# Substitutions in a nanobody directed at a helix-turn-helix regulator

An arginine at the very end of the target chain is the most distinctive residue of this site, a long, charged side chain beside a surface rich in leucine, alanine and glycine. The target is a helix-turn-helix transcriptional regulator from Alphaproteobacteria, possibly a single domain of it, and the binder is a nanobody (VHH). All structures are computer models, and all binding effects are predicted from them rather than measured.

Target sequence: MVPVQSKMARAGLGLQVVQVAKLAKVAHTTILRFERGEELKPRTVEAIQRAYEAAGIEFLNGDGPGVRLTR

Starting nanobody: QVQLVESGGGLVQAGGSLRLSCTASGYTSGIYKLAWYRQAPGKERELVAAIFSRDATLYADSVKGRFTISRDNTKNTVSLQMDSLKPEDTAVYYCNARRWDSRRREILEFWGQGTQVTVSS

Co-folded model of the target and the binder:
């Protein structure tokens, strides 16, 4: 998962950064730092990604970064 | 396209419980998020709880541990079990849904008309 995909996923779910942070069990500043392009620990990025996936996001990593809303 | 109808509101004493229900009808295929919002007089509408397509849930801090969101896909219902109610929970509660419309290629959002919850001290 890359920073732009986190922005896409939040918009698709209709969630604010604070709400995503609660879903991922991280500080909201962690989401902000990631989305600004700061390098986080791989475990932290994975925790955020898994929270999005549990909410029905599929990450697409083909020719361009994307997300898909699943049922 | 989608009609949301809330029920289960009313007057309850502090410490009591209520269960809200919201039934979705119409073209409900593609609903991927269901939520409860509330609005107290003079305040902005706030998210209370949400449930997503893979059953992840999200709660406002003020209700965490007291409220439980759940859904029944066979009946197209979402419910909010509200326990240990406080006077501060007094508000109009709104059902909300987000739906992907694959034919229109749009994300659509729907709101119920709301149900009043009043918690007396």
């Amino acid at each position: 998962m890359v920073p732009v995909q986190s922005k896409m996923a939040r918009a698709g779910l209709g969630l604010q950064v604070v709400q995503v942070a609660k879903l991922a069990k991280v500080a909201h500043t962690t989401i902000l730092r990631f989305e600004r392009g700061e390098e986080l620990k791989p475990r932290t990025v994975e925790a955020i990604q898994r929270a999005y996936e549990a909410a029905g996001i599929e990450f697409l990593n083909g020719d361009g970064p994307g997300v898909r809303l699943t049922r | 396209q989608v009609q949301l109808v809330e029920s289960g509101g009313g007057l309850v004493q502090a410490g009591g419980s209520l269960r809200l229900s919201c039934t979705a009808s119409g073209y409900t295929s593609g609903i991927y998020k269901l939520a409860w919002y509330r609005q107290a007089p003079g305040k902005e509408r706030e998210l209370v709880a949400a449930i997503f397509s893979r059953d992840a849930t999200l709660y406002a801090d003020s209700v965490k541990g007291r409220f439980t969101i759940s859904r029944d896909n066979t009946k197209n219902t979402v419910s909010l079990q509200m326990d240990s109610l406080k006077p501060e929970d007094t508000a109009v509660y709104y059902c909300n849904a987000r739906r992907w419309d694959s034919r229109r290629r749009e994300i659509l959002e729907f709101w119920g008309q709301g149900t009043q919850v009043t918690v007396s001290s």

Numbering is sequential along each chain and follows no antibody scheme. Substitutions always refer to the binder.

In the starting model, binder Tyr32 and Lys33 (CDR1) and Arg98 (CDR3) hydrogen-bond to the target backbone between Ala11 and Gly14. CDR2 spans the target's Leu13, Leu15, Ala54 and Ala55 and reaches its terminal Thr70 and Arg71. From the binder framework, Leu47 rests against target Gln19, and Asp61 forms a salt bridge with target Lys22. The starting design is the first lead.

Round 1. Y32Q/R98I alters CDR1 Tyr32, which bonds to the backbone of target Gly12 and lies against Leu69, and CDR3 Arg98, which bonds to the backbone of Ala11 and Gly12. The variant, modelled in complex with the target, is seemingly no different as a binder, and the lead is unchanged. Gln32 keeps the Leu69 contact and bonds to the Thr70 backbone instead, while Ile98 only grazes Gly12 and Leu13. Binder Lys33 loses its bond to Leu13, but binder Trp100 settles against Leu69, so gains may offset losses.

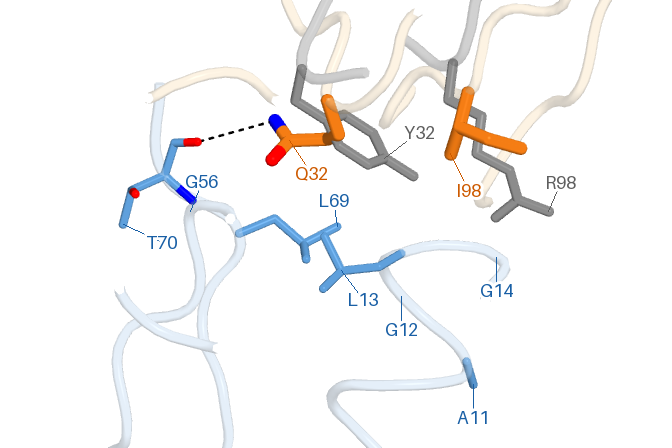
Y32Q/R98I near target Ala11 to Gly14, Leu69 and Thr70, with old side chains in gray, new ones in orange and target residues in blue. Dashes in these pictures mark polar contacts in a single prediction; the text goes by what most predictions agree on, which may be fewer bonds.

Round 2. S53Q/I107Y replaces CDR2 Ser53, which bonds to the target's Thr70 backbone and contacts Arg71, and CDR3 Ile107, which brushes Gly12 and Leu69. The predicted binding verdict is unfavorable, and the pair is dropped. The variant cannot be placed reliably on the target. Both side chains grow, so crowding is plausible, though no contacts are available to confirm it.

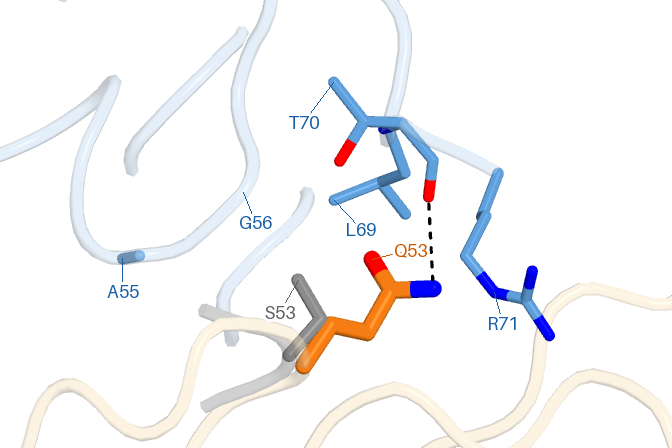
S53Q beside target Ala55, Gly56 and Leu69 to Arg71.

Round 3. S53A/A56L removes the Ser53 hydroxyl near target Thr70 and enlarges CDR2 Ala56, which contacts target Ala54. The binder is predicted to bind about as well as before, so the starting design remains the lead. Ala53 keeps the Arg71 contact without the hydrogen bond, and Leu56 extends across target Leu23, Ala54 and Ala55. The added nonpolar contact may balance the lost bond.

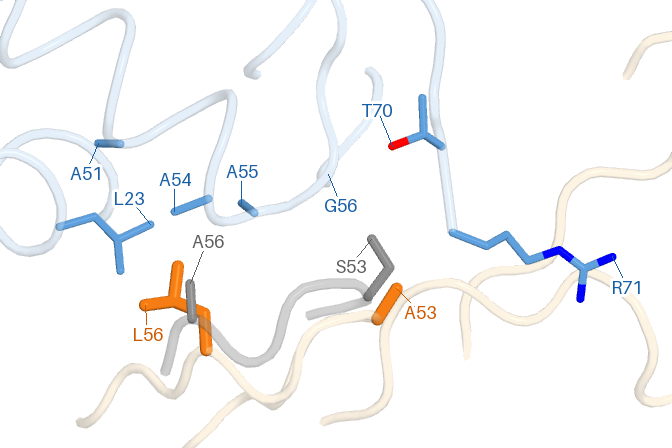
S53A/A56L with target Leu23, Ala54, Ala55, Thr70 and Arg71.

Round 4. F52M/A56L pairs the same change at Ala56 with replacement of CDR2 Phe52, whose ring lies on target Leu13, Leu15 and Ala55. In the model this variant is a stronger binder, and it becomes the current lead. Leu56 again covers Leu23, Ala54 and Ala55, while Met52 only skims Leu15, Leu23 and Ala55. Binder Ser53 loses its Arg71 contact and binder Arg54 its bond to Thr70. Flexible methionine may accommodate the nearby leucine better than a rigid ring does, but neither substitution is tested alone.

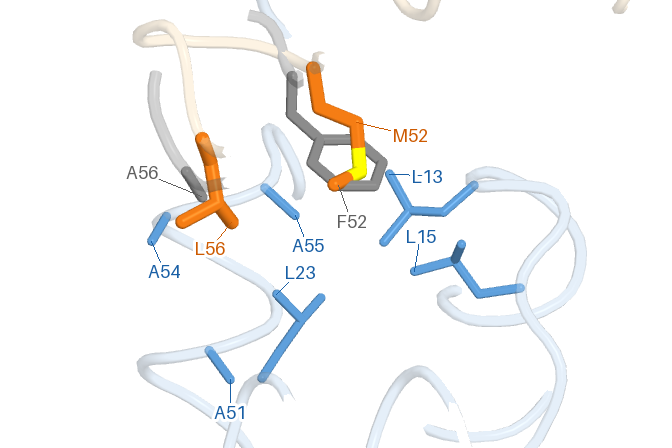
F52M/A56L with target Leu13, Leu15, Leu23, Ala54 and Ala55.

Round 5. T57L/L58W changes two CDR2 neighbors: Thr57, at the edge of target Leu23, and Leu58, which lies across Gln19, Lys22 and Leu23. The computed verdict on binding is strongly unfavorable, and the current lead stands. No dependable complex emerges. An indole may be too bulky for the place leucine occupies on this helix, although Leu57 could also contribute.

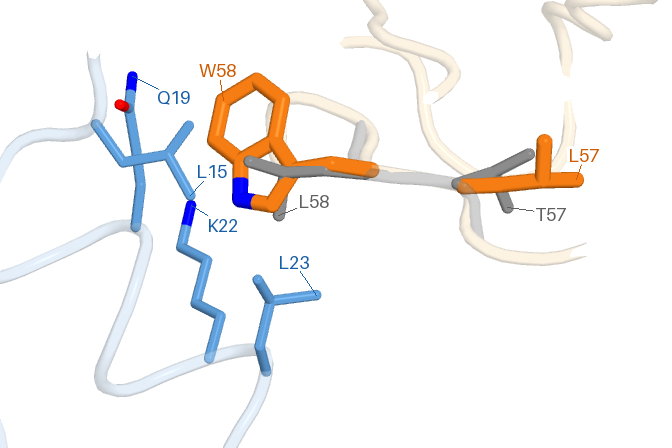
T57L/L58W laid onto the earlier design's pose, with target Leu15, Gln19, Lys22 and Leu23.

Round 6. S53A/R99D replaces Ser53, still bonded to the target's Thr70 backbone, and reverses the charge of CDR3 Arg99, which has no persistent target contact. The binder ends up with better predicted binding, and both substitutions join the current lead. Ala53 rests against target Arg71, which also gains contact with binder Tyr32 and a hydrogen bond from the backbone of binder Ser29. Asp99 makes no lasting contact, but a negative charge may suit the surroundings of Arg71 better than a positive one. The two effects cannot be separated.

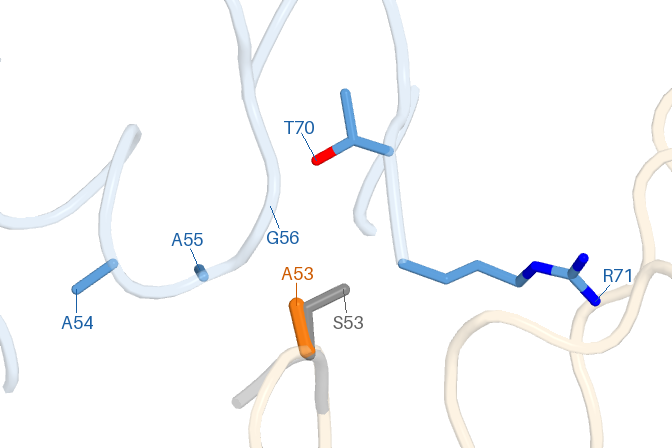
S53A with target Ala54 to Gly56, Thr70 and Arg71.

Round 7. Y32W/L58Y enlarges Tyr32, which bonds to the target's Gly12 backbone and contacts Gly12, Leu69 and Arg71, and Leu58, which spans Gln19, Lys22 and Leu23. The modelled variant is seemingly a weaker binder and is set aside. Trp32 adds contact with Leu13 but loses the hydrogen bond, and Tyr58 meets the same residues as leucine did. Binder Ile107 gains Gly12, while binder Leu56 loses Leu23. The larger rings may disturb the fit of their neighbors.

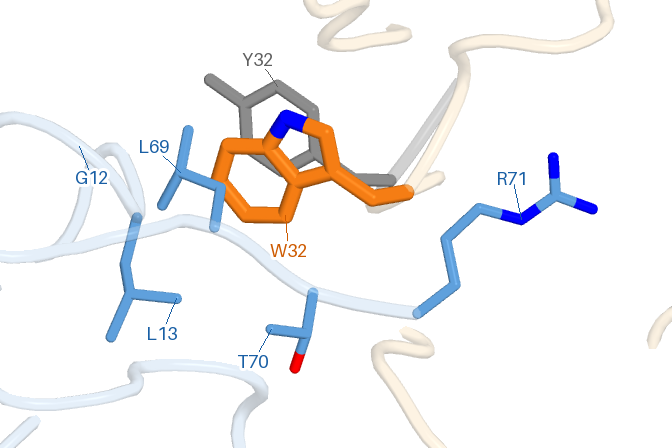
Y32W with target Gly12, Leu13 and Leu69 to Arg71.

Round 8. M52F/A53S restores the starting residues in place of Met52, in light contact with target Leu15, Leu23 and Ala55, and Ala53, which lies against Arg71. The predicted effect on binding is unfavorable, so Met52 and Ala53 stay. Phe52 regains its contacts with Leu13, Leu15 and Ala55, and Ser53 its bond to Thr70, but binder Tyr32 loses its close fit with Gly12 and Arg71. Local gains in CDR2 may therefore come at the expense of CDR1.

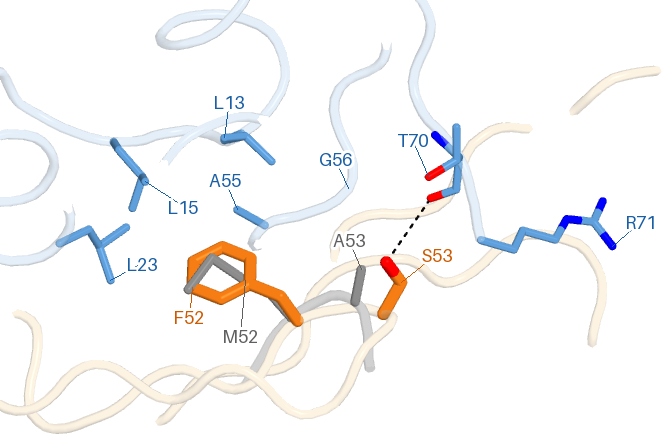
M52F/A53S with target Leu13, Leu15, Ala55, Thr70 and Arg71.

Round 9. R54Y/L56I alters CDR2 Arg54, now bonded to the backbone of target Glu53, and Leu56, which covers Leu23, Ala54 and Ala55. The binder is expected to bind far worse, and neither substitution is kept. Modelling yields no trustworthy arrangement of the two chains. Tyrosine lacks arginine's flexible reach, and isoleucine branches closer to the backbone than leucine, so either could spoil the fit.

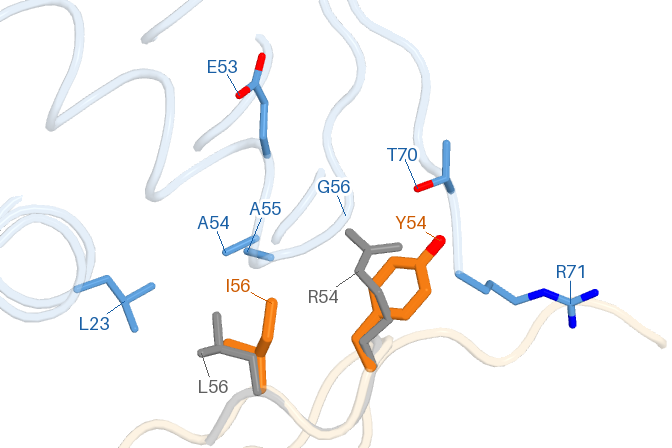
R54Y/L56I laid onto the earlier design's pose, with target Leu23 and Glu53 to Gly56.

Round 10. T57W/R98W places tryptophans at Thr57, which grazes target Leu23, and Arg98, which bonds to the Ala11 backbone and contacts Leu13 and Gly14. The variant is predicted to be a much weaker binder and is discarded. Its position on the target is unresolved. Since Ile98 is tolerated in round 1, added bulk at either position is a likelier cause than the loss of arginine alone.

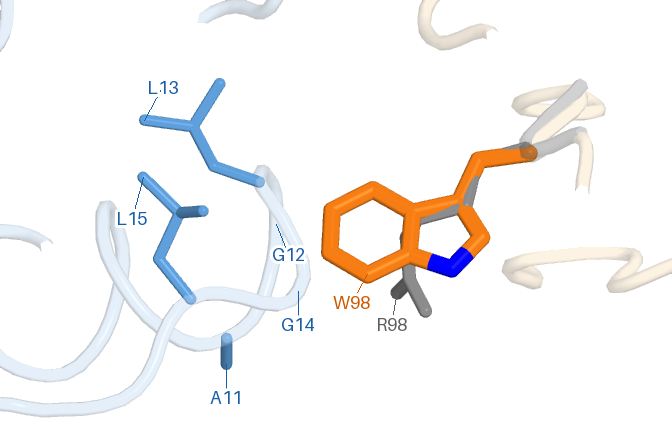
R98W laid onto the earlier design's pose, with target Ala11 to Leu15.

Round 11. M52F/A53G exchanges Met52, which skims target Leu15, Leu23 and Ala55, and strips the Ala53 methyl group from beside Arg71. The modelled binding verdict is unfavorable, and the current lead holds. Phe52 resumes its earlier contacts, while Gly53 scarcely reaches Arg71. Binder Tyr32 loses Arg71, and binder Arg54 loses its bond to Glu53. The parallel with round 8 casts suspicion on Phe52, though glycine may also loosen the loop.

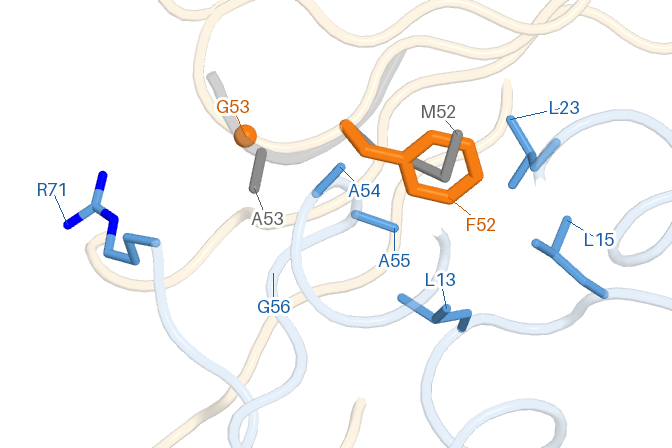
M52F/A53G with target Leu13, Leu15, Leu23, Ala55 and Arg71.

Round 12. Y32D/L58I replaces Tyr32, which bridges target Gly12, Leu69 and Arg71, and Leu58, which lies along Gln19, Lys22 and Leu23. Predicted binding ends up far worse, and the pair is rejected. Asp32 and binder Asp99 both form salt bridges with Arg71, but position 32 gives up Gly12 and Leu69, and binder Lys33 loses its bond to Leu13. Ile58 contacts Leu15 and Leu23, leaving Gln19 and Lys22. The new charge pairs, and added contacts from binder Met52 and Ile107, apparently cannot repay these losses.

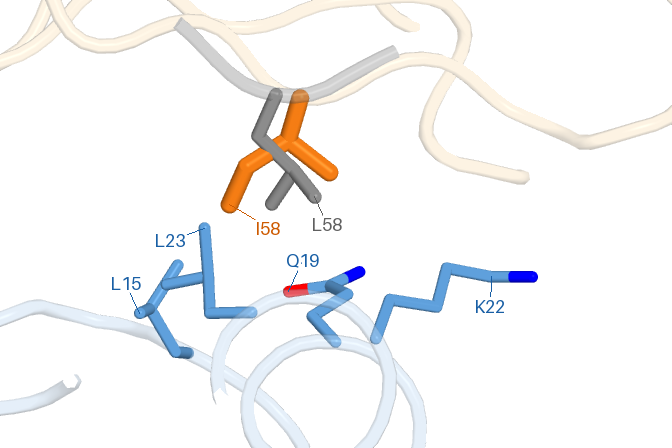
L58I with target Leu15, Gln19, Lys22 and Leu23.

Round 13. I31F/L34E changes two CDR1 residues: Ile31, which brushes target Arg71, and Leu34, which has no regular target contact. Modelled with the target, the variant is seemingly a much stronger binder and becomes the current lead. Neither new side chain engages the target consistently. Instead, Arg71 trades its contacts with binder Ser29 and Tyr32 for a hydrogen bond to the Gly30 backbone and a salt bridge with Asp99. Binder Trp100 gains Leu69, and Arg98 loses Gly14. An indirect repositioning of the loops is plausible, but the contacts do not explain the size of the gain.

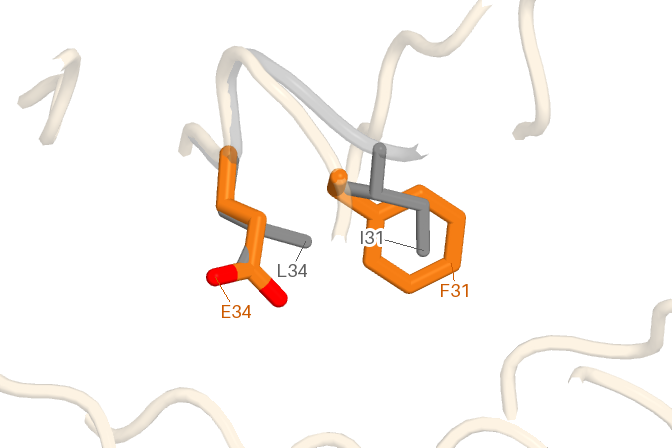
I31F/L34E, with no target residue close enough to be drawn.

Round 14. D55G/I107L alters CDR2 Asp55, which makes no sustained target contact, and Ile107, at the margin of target Leu69. The computed binding verdict is unfavorable, and the lead is retained. Gly55 stays clear of the target, and Leu107 lightly meets Gly12 and Leu69. Binder Met52 shifts from Leu23 to Leu15, and binder Lys33 no longer lies against Leu13. Glycine may make CDR2 more mobile, but these small shifts leave the cause uncertain.

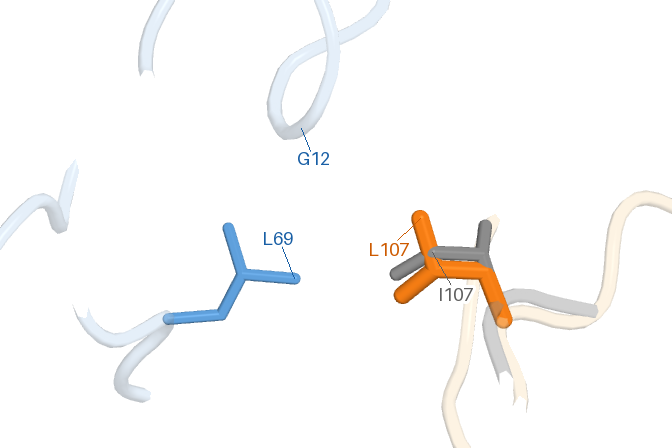
I107L with target Gly12 and Leu69.

Round 15. L58W/Y59I replaces Leu58, on target Gln19, Lys22 and Leu23, and CDR2 Tyr59, which just reaches Lys22. The binder is predicted to bind far worse, and the change is not adopted. Trp58 keeps leucine's partners and bonds to the Gln19 backbone, while the Ile59 backbone bonds to Lys22. Elsewhere, binder Lys33 loses its bond to Gly14, Leu56 loses Leu23 and Trp100 loses Leu69. As with Tyr58, a large ring here may displace the rest of the interface.

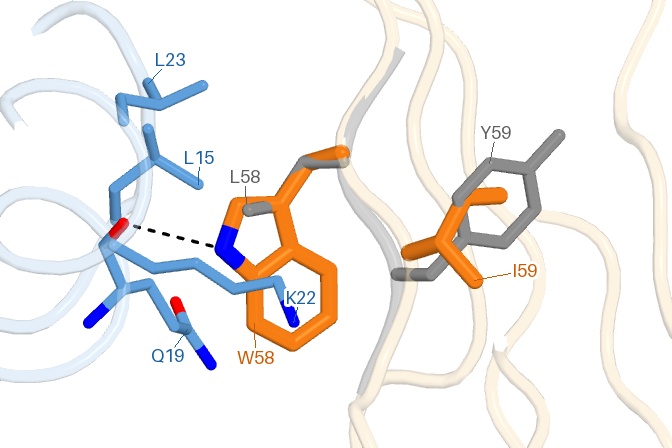
L58W/Y59I with target Leu15, Gln19, Lys22 and Leu23.

Round 16. M52F/A53Q changes Met52, now seated on target Leu23 and Ala55, and Ala53, loosely bordered by Ala54 to Gly56, Thr70 and Arg71. The modelled variant is seemingly a far weaker binder and is not carried forward. Phe52 returns to Leu13, Leu15 and Ala55. Gln53 hydrogen-bonds to Thr70 and contacts Arg71, and the binder's Trp100 backbone bonds to Arg71. However, the binder loses the links from Gly30 to Arg71, Arg54 to Glu53 and Trp100 to Leu69, suggesting that the larger pair unsettles the loops around the target's terminus.

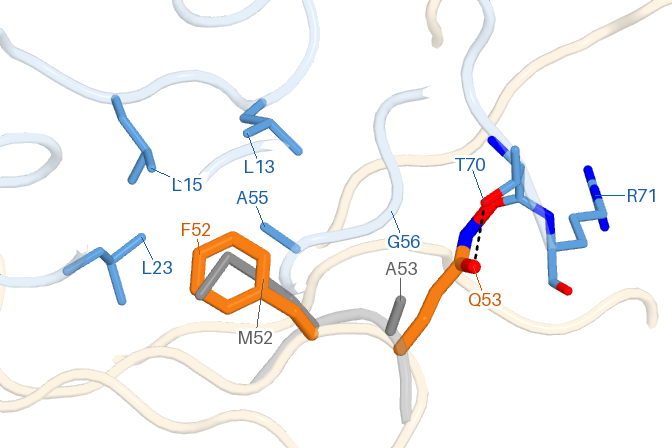
M52F/A53Q with target Leu13, Leu15, Ala55, Thr70 and Arg71.

The best design overall is the lead from round 13, carrying I31F/L34E/F52M/S53A/A56L/R99D. It is predicted to bind far better than the starting nanobody, and its interface is modelled with confidence.

Final nanobody: QVQLVESGGGLVQAGGSLRLSCTASGYTSGFYKEAWYRQAPGKERELVAAIMARDLTLYADSVKGRFTISRDNTKNTVSLQMDSLKPEDTAVYYCNARDWDSRRREILEFWGQGTQVTVSS

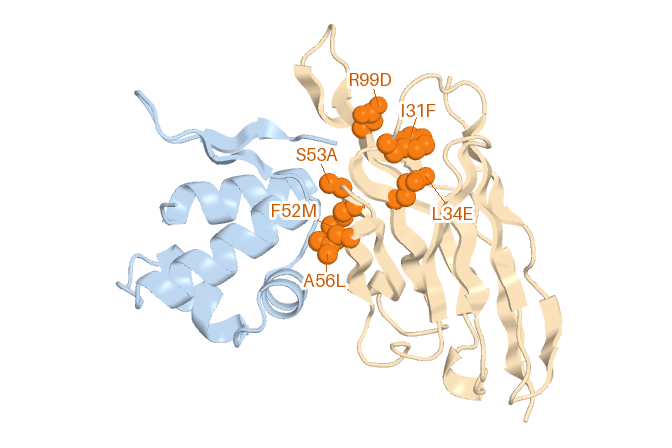
The final complex, with the target in pale blue, the binder in pale orange and side chains that differ from the start as orange spheres.

The predictions favor a binder that covers the target's nonpolar patch with medium-sized, non-aromatic side chains: Met52 and Leu56 over target Leu23 and Ala55, and Leu58 along Gln19, Lys22 and Leu23. Hydrogen-bond donors suit the exposed target backbone, with binder Tyr32, Lys33 and Arg98 serving Ala11 to Gly14 and binder Arg54 serving Glu53. Acidic residues meet the basic ones, binder Asp61 pairing with target Lys22 and Asp99 with Arg71. Binder Trp100 lies over Leu69 to Arg71, the Gly30 backbone bonds to Arg71, and a small alanine suits position 53. Phe31 and Glu34 are favored as a pair, apparently through indirect effects.

The predictions disfavor variants with aromatic rings or isoleucine at binder position 58, larger residues at 57, glutamine at 53, tryptophan or aspartate at 32, tryptophan at 98, the R54Y/L56I pair, or a return to Phe52. Because every substitution is made with a partner, these assignments remain inferences. Overall, the models favor keeping all three loops seated together over adding a hydrogen bond or salt bridge that costs contacts elsewhere.